The starting design was a 73-residue minibinder against a protein from the fungal order Hypocreales, listed as "Chromosome 3, complete genome". The target sequence may represent just one domain.

Target: MDQPTIPILTISLSRHLHGRDINEELKEEWSKAKVSSTTASRFTNVGFDLNADGSNLGVLKTKLEEREWSGVIIGWCTRGNIEFTELFESVVAVCVDYALLRKQGNTSLKEPKLIFCRGPQDLINATLRNFPSDN

Starting design: MSVKERFKRLIEYYKANGILSDEAEKIFKRFLEEVKDEGILAFFIRLFEQVKGDPSVPIIARVMLKHFKRLLN

The binder rested on its third and fourth helices. Helix 3 laid hydrophobic side chains across the target's helical V96, A99 and L100 and its strand residues L114 and F116, while helix 4 followed the target's helical surface from T85 to D97. Salt bridges reached target R79, E89, D97, K103 and E111.

All structures and binding outcomes here were computed, and none was measured. Each trial made one change to the best design so far, called the reference.

## Trial 1: S56->Q

The binder's S56, in helix 4, lay against target F88. In a word, the prediction for S56->Q was neutral, and serine stayed. Glutamine kept the F88 contact and reached target R79, hydrogen bonding to its backbone. Elsewhere, binder M64 met target V96 while binder L47 left target L114, so gains and losses may have cancelled.

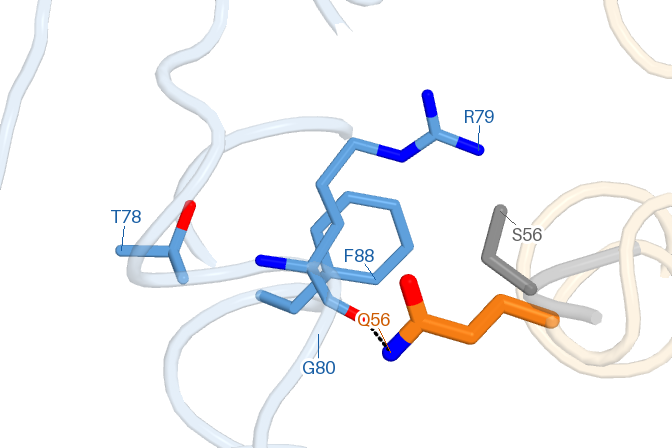
S56->Q, with the old side chain in gray, the new one in orange, and target residues including R79 and F88 in blue. Each close-up shows one of several predicted models, with close polar atoms joined by dashes; the discussion ignores those that don't recur across predictions.

## Trial 2: R70->V

Farther along helix 4, the binder's R70 formed a salt bridge with target D97. On this prediction, R70->V made binding about the same, and it was not kept. Valine found no lasting partner, although binder I40 gained contact with target L100. The bridge probably contributed little, as is common when water competes for the charges.

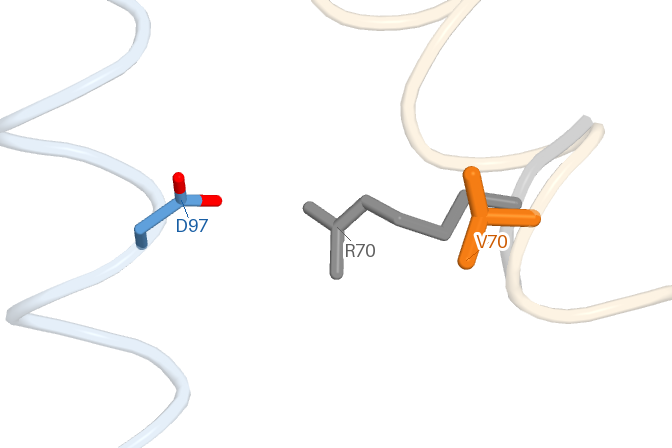
R70->V beside target D97.

## Trial 3: V63->H

The binder's V63 sat midway along helix 4, against target V92 and A93. With V63->H, predicted association was strongly disfavored relative to the reference. The variant could not be placed reliably on the target, so its contacts were unknown. A larger, more polar ring plausibly did not fit where the helices came close.

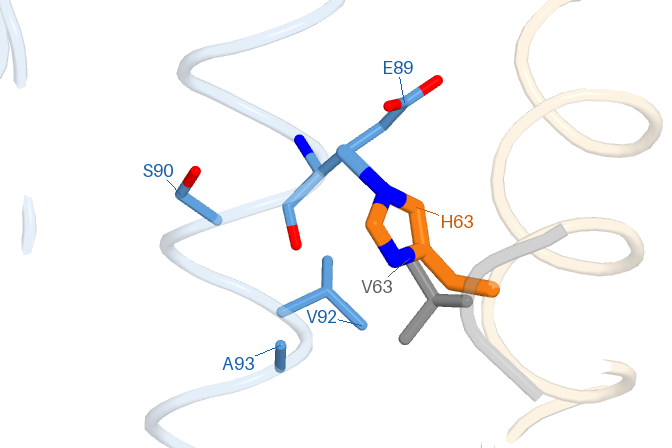
V63->H with target E89, V92 and A93.

## Trial 4: V51->A

In helix 3, the binder's V51 touched F116 on the target's strand. The calculation classed V51->A as affinity-neutral, and valine remained. Alanine still reached F116, which suggested that valine's extra methyl groups added little.

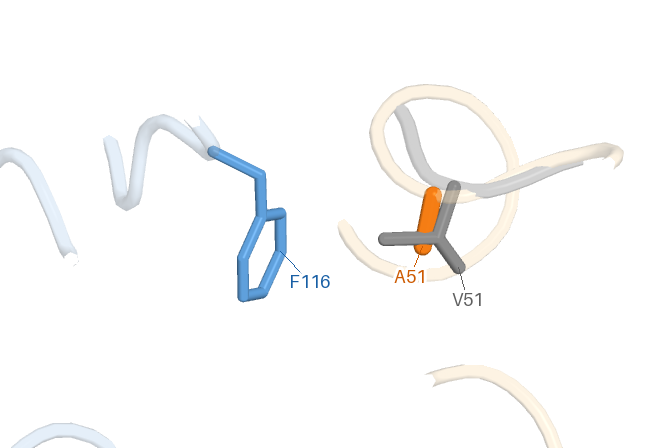
V51->A next to target F116.

## Trial 5: H67->F

The binder's H67, in helix 4, leaned on target V96 and D97 and hydrogen bonded to the latter. The short verdict on H67->F was far better predicted binding, and this design became the reference.

Phenylalanine gave up the hydrogen bond and settled against target V96 and L100, while binder K66 gained a salt bridge to target E89. Covering that hydrophobic patch with a nonpolar ring was probably worth more than the polar contact it replaced.

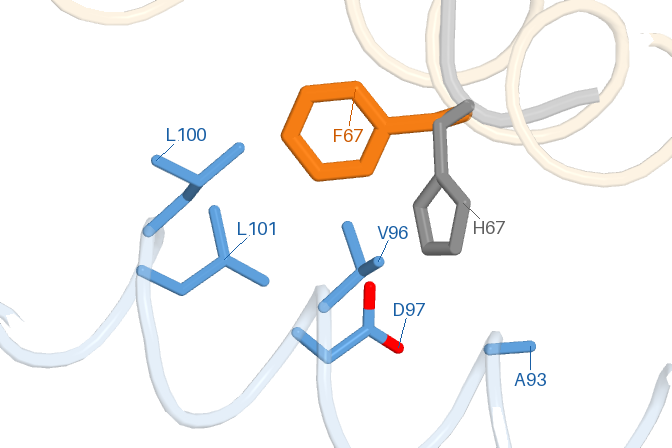
H67->F among target V96, D97 and L100.

## Trial 6: Q50->Y

From helix 3, the binder's Q50 hydrogen bonded to the backbone of target L114 and F116 and also rested against F116. As modelled, Q50->Y made binding much weaker, and it was dropped. No trustworthy bound arrangement emerged. A glutamine amide can both donate and accept hydrogen bonds along a strand's edge, and a bulky tyrosine probably could not reproduce that geometry.

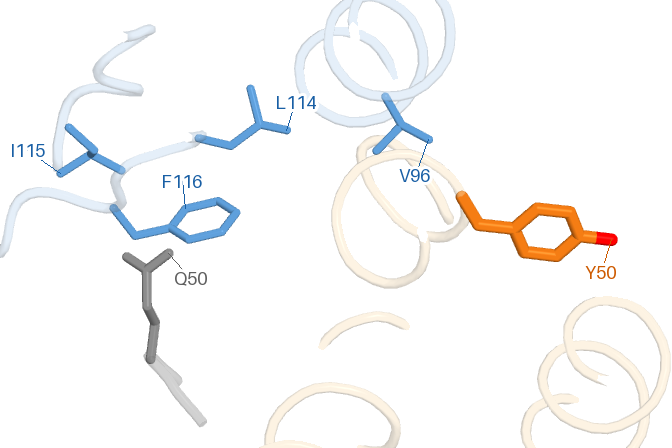
Q50->Y laid onto the earlier design's pose, with target L114, I115 and F116.

## Trial 7: V63->K

In the current reference, the binder's V63 touched target E89 as well as V92 and A93. For the binder carrying V63->K, computed association was far less favorable, so valine stayed. The prediction left the binder's position uncertain. Although lysine might in principle pair with E89, fitting a long, charged side chain into this small site likely cost too much.

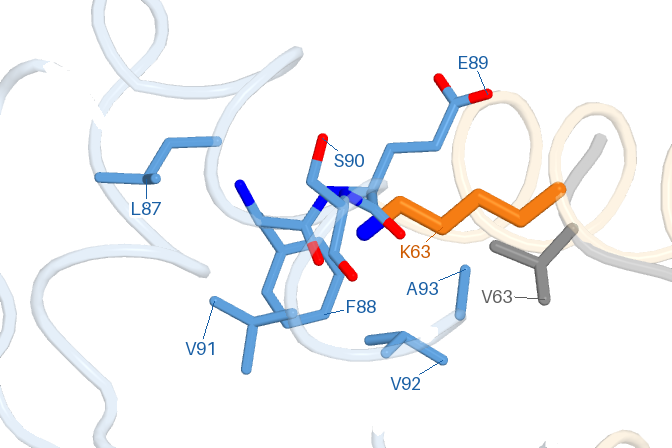
V63->K superimposed on the earlier design's pose, near target E89, V92 and A93.

## Trial 8: I59->V

The binder's I59, in helix 4, contacted target T85, F88 and E89. I59->V was predicted to be affinity-enhancing and joined F67 in the reference.

Valine, shorter by a carbon, kept F88 and E89 but let go of T85. Binder I60 now reached target V92, and binder D37 regained its salt bridge to target K103. Trimming the side chain may have let the surrounding surfaces sit together more comfortably.

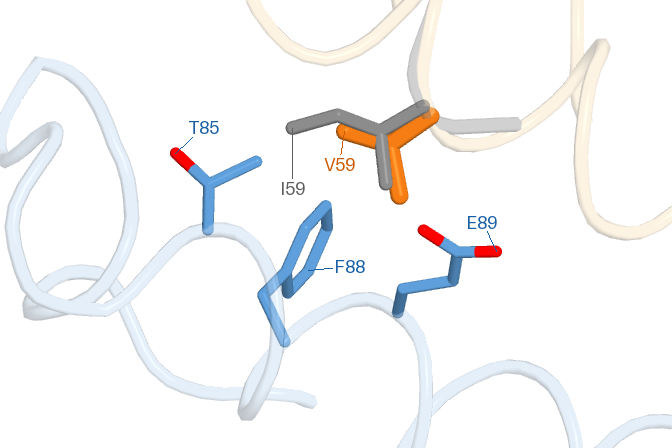
I59->V with target T85, F88 and E89.

## Trial 9: V63->M

The binder's V63 now nestled among target E89, V92, A93 and V96. Put briefly, V63->M was far worse in the prediction and was set aside.

Methionine kept only A93 and V96. Binder R62 also lost its packing against target E89, and binder F67 left target V96. Because a nonpolar replacement fared badly, as histidine and lysine had, size or shape seemed a likelier common cause than polarity.

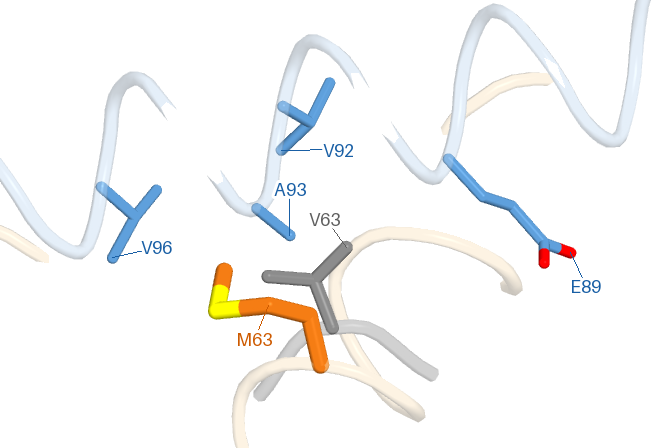
V63->M among target E89, V92, A93 and V96.

## Trial 10: Q50->F

The binder's Q50 still held the target's strand through the backbone of L114 and F116. Q50->F was expected to weaken binding greatly, and glutamine was retained. As with tyrosine, the complex had no dependable structure. Phenylalanine's side chain cannot make those hydrogen bonds, and an aromatic neighbor for target F116 was apparently no substitute.

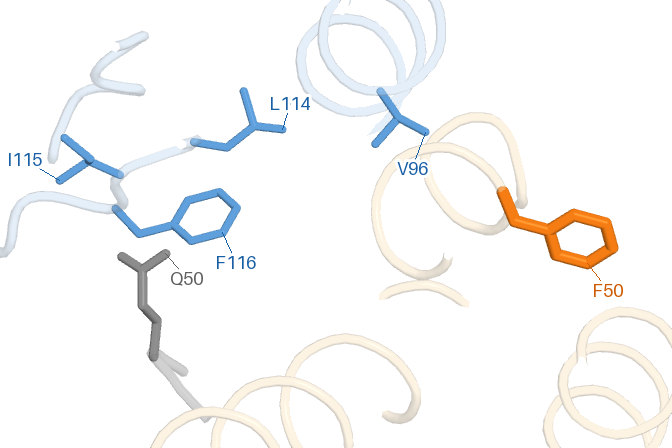
Q50->F laid onto the earlier design's pose, beside target L114, I115 and F116.

## Trial 11: F67->K

The binder's F67 covered target V96 and L100. With F67->K, modelled association was heavily disfavored, and the reference stood.

Lysine touched target A93 and V96 and formed a salt bridge with D97, but it did not reach L100. Binder D37 lost its bridge to target K103, binder F43 left target V96, and binder Q50 lost its hydrogen bond to target F116. The new charge pair apparently could not repay the lost hydrophobic packing.

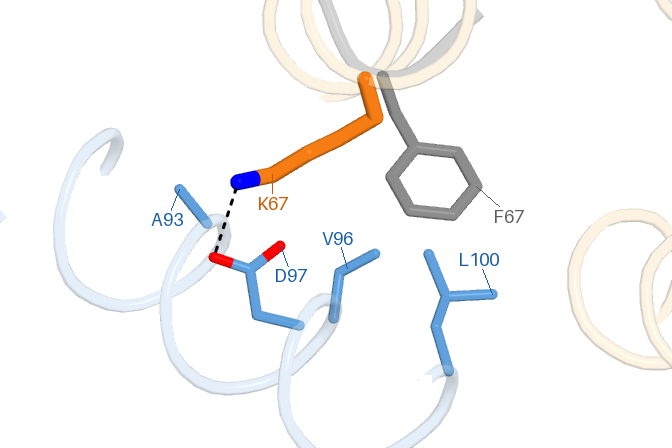
F67->K with target A93, V96, D97 and L100.

## Trial 12: S56->W

The binder's small S56 still lay against target F88. The calculation classed S56->W as strongly affinity-reducing, so it was not kept.

Tryptophan left F88 for target R79, N81, I82 and T85, and hydrogen bonded to the R79 backbone as glutamine had. Other contacts shifted too: binder I60 traded target V92 for F88, and binder R62 stopped packing against target E89. Since glutamine was tolerated, the much bulkier ring may have unseated helix 4 despite its new contacts.

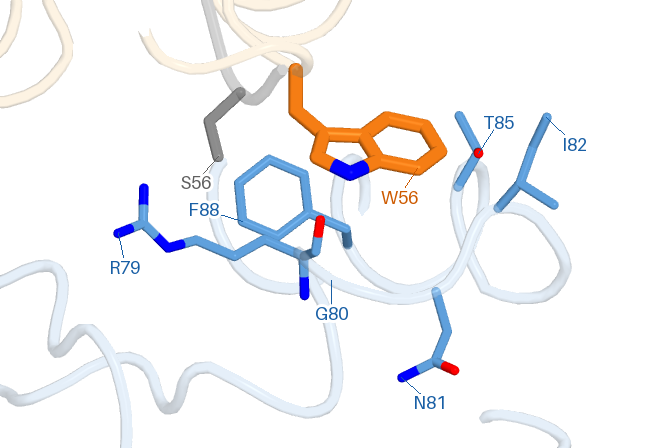
S56->W near target R79, N81, I82, T85 and F88.

## Trial 13: F44->Y

In helix 3, the binder's F44 pressed against target V96 and L100. The predicted verdict on F44->Y was much worse, and phenylalanine stayed.

Tyrosine only grazed those residues. Binder F67 picked up target A93 and D97, but binder V63 and R62 lost packing with target V96 and E89, respectively. The added hydroxyl was probably hard to accommodate on a nonpolar patch, where it would shed water without gaining a partner.

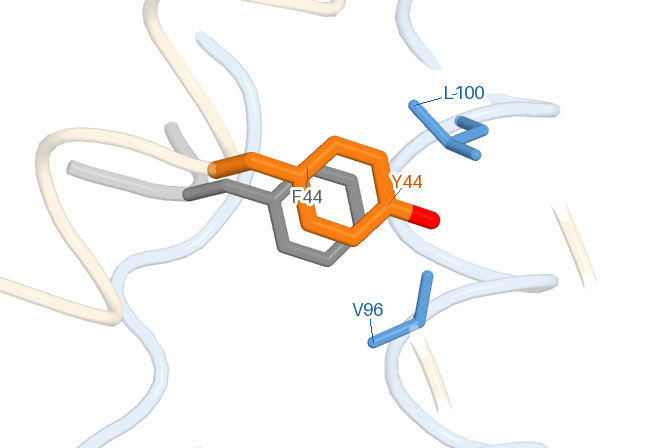
F44->Y beside target V96 and L100.

## Trial 14: R62->M

The binder's R62, in helix 4, lay along target E89 and formed a salt bridge with it. On this prediction, R62->M made binding far weaker, and the change was discarded. Methionine is long but uncharged, and it scarcely reached E89. Losing arginine's particular fit to that carboxylate was the likely cause.

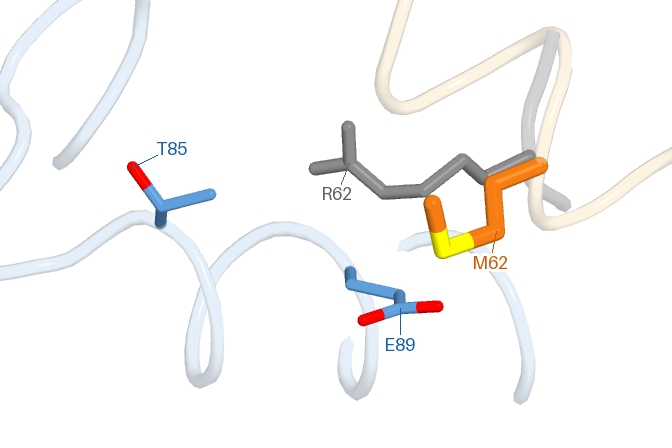
R62->M with target T85 and E89.

## Trial 15: I40->L

The binder's I40, in helix 3, made only glancing contact with target L100. Predicted association strongly favored the reference over the binder carrying I40->L.

Leucine brushed target L100 and K103, which hardly explained so large an effect. The different branching may have acted through the rest of the interface: binder F43, R62 and V63 lost packing with target L100, E89 and V96, respectively, although binder I60 and F67 gained contacts.

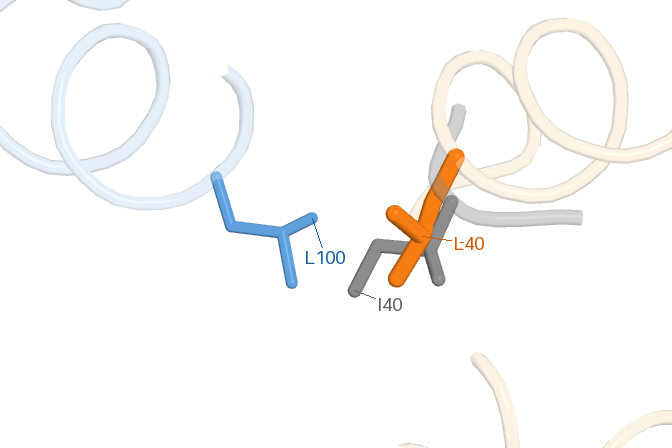
I40->L next to target L100.

## Trial 16: R62->K

This change kept the positive charge at binder R62, the salt-bridge partner of target E89. R62->K was computed to reduce affinity sharply, and arginine stayed.

Lysine preserved both the bridge and the packing, so the local contacts did not explain the result. Among mixed shifts elsewhere, binder F43, L47 and I60 left target L100, L114 and V92, respectively. Taken with methionine, this suggested that the reach and shape of arginine's flat guanidinium group mattered beyond its charge.

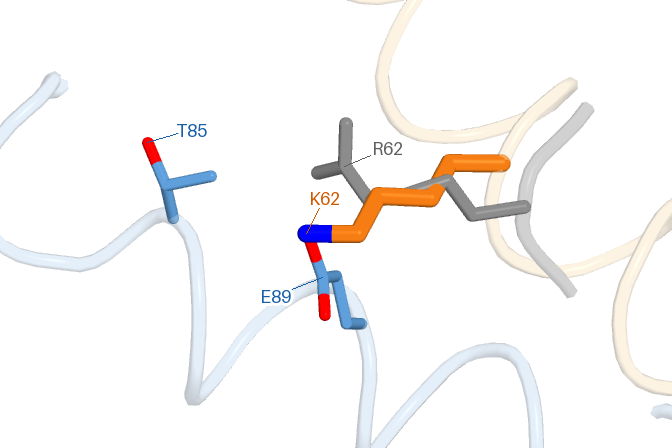
R62->K with target T85 and E89.

## Trial 17: D54->E

The binder's D54, in the loop between helices 3 and 4, formed a salt bridge with target R79. In a word, the prediction for D54->E was better, and E54 joined V59 and F67 in the reference.

Glutamate kept the bridge, and binder I60 gained contact with target F88. The extra methylene may have let the charges meet with less strain on the loop.

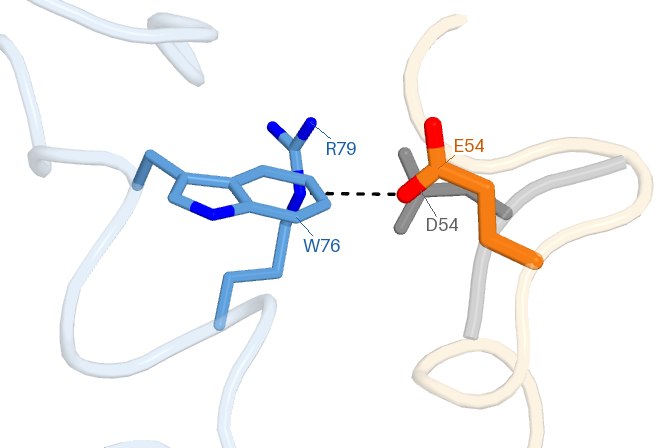
D54->E near target W76 and R79.

## Trial 18: L71->R

Near the end of helix 4, the binder's L71 lightly touched target L101 and Q104. As modelled, L71->R made binding weaker, and it was not carried forward. Arginine only skimmed Q104, while binder F67 lost target L101 and binder V63 lost target E89. Leucine may have helped to position F67, a helical turn away.

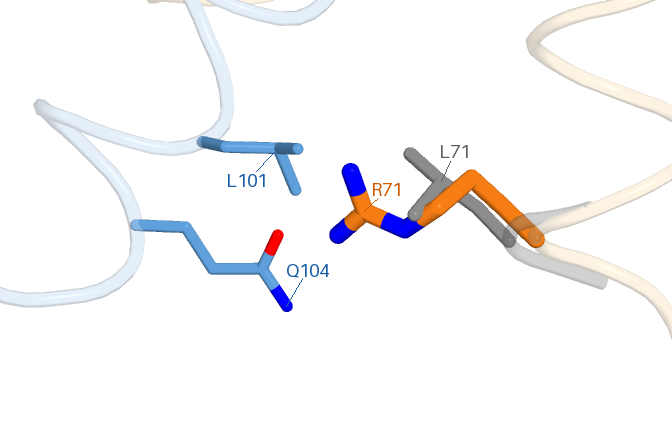
L71->R beside target L101 and Q104.

## Trial 19: F67->K

In the reference containing E54, the binder's F67 spanned target V96, L100 and L101. With F67->K, predicted association was again strongly disfavored, and phenylalanine remained.

Lysine once more touched target A93 and V96 and bridged to D97. This time binder V63 lost target A93 and V96, and binder R62 lost its packing against target E89. The secondary losses differed between the two lysine trials, which pointed to the missing hydrophobic ring as the likely shared cause.

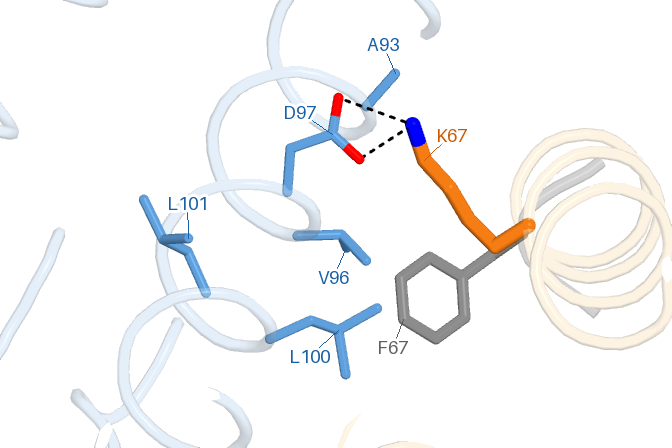
F67->K among target A93, V96, D97, L100 and L101.

## The final design

The best design was the reference from trial 17, which carried H67->F, I59->V and D54->E. Its predicted binding was far better than that of the starting design, and its interface was modelled with confidence.

Final design: MSVKERFKRLIEYYKANGILSDEAEKIFKRFLEEVKDEGILAFFIRLFEQVKGEPSVPVIARVMLKFFKRLLN

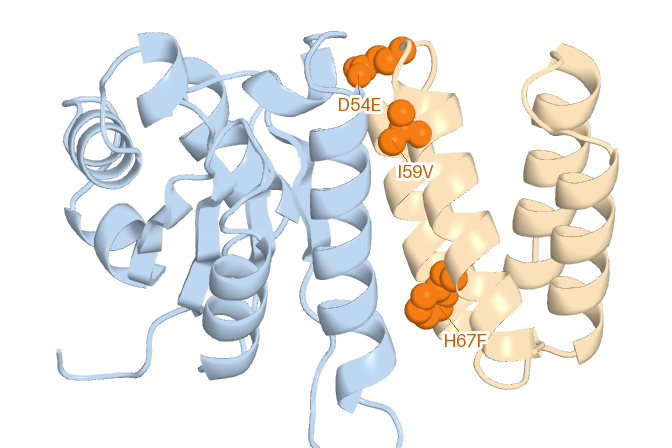
The whole final complex, with the target in pale blue, the binder in pale orange and the side chains that differ from the start as orange spheres.

## What this target wants from a binder

The predictions favored nonpolar cover over target V96 and L100, supplied by binder F43, F44 and F67. Phenylalanine at position 67 gave the largest predicted gain, outdoing histidine and lysine even though both made polar bonds to target D97. Nearby, the binder did best with I40 and L71, despite their light contacts when tested.

Along the target's helix from F88 to A93, the predictions preferred compact side chains, with valine at binder positions 59 and 63 and serine or glutamine at 56. At the target's strand they favored binder Q50, whose amide bonded to the backbone of L114 and F116. Binder L47 and I60 also packed there but, like F43, were never varied, while position 51 accepted valine or alanine.

Salt bridges were unequal in predicted value. Arginine was favored at binder position 62, opposite target E89, and glutamate at 54, opposite target R79, whereas binder R70 was dispensable in the starting design.

The predictions argued against larger residues at binder position 63, aromatic rings at 50, tryptophan at 56 and positive charge at 67 or 71. Even the conservative changes F44->Y, I40->L and R62->K carried large predicted costs, so side-chain shape appeared to matter alongside chemical class.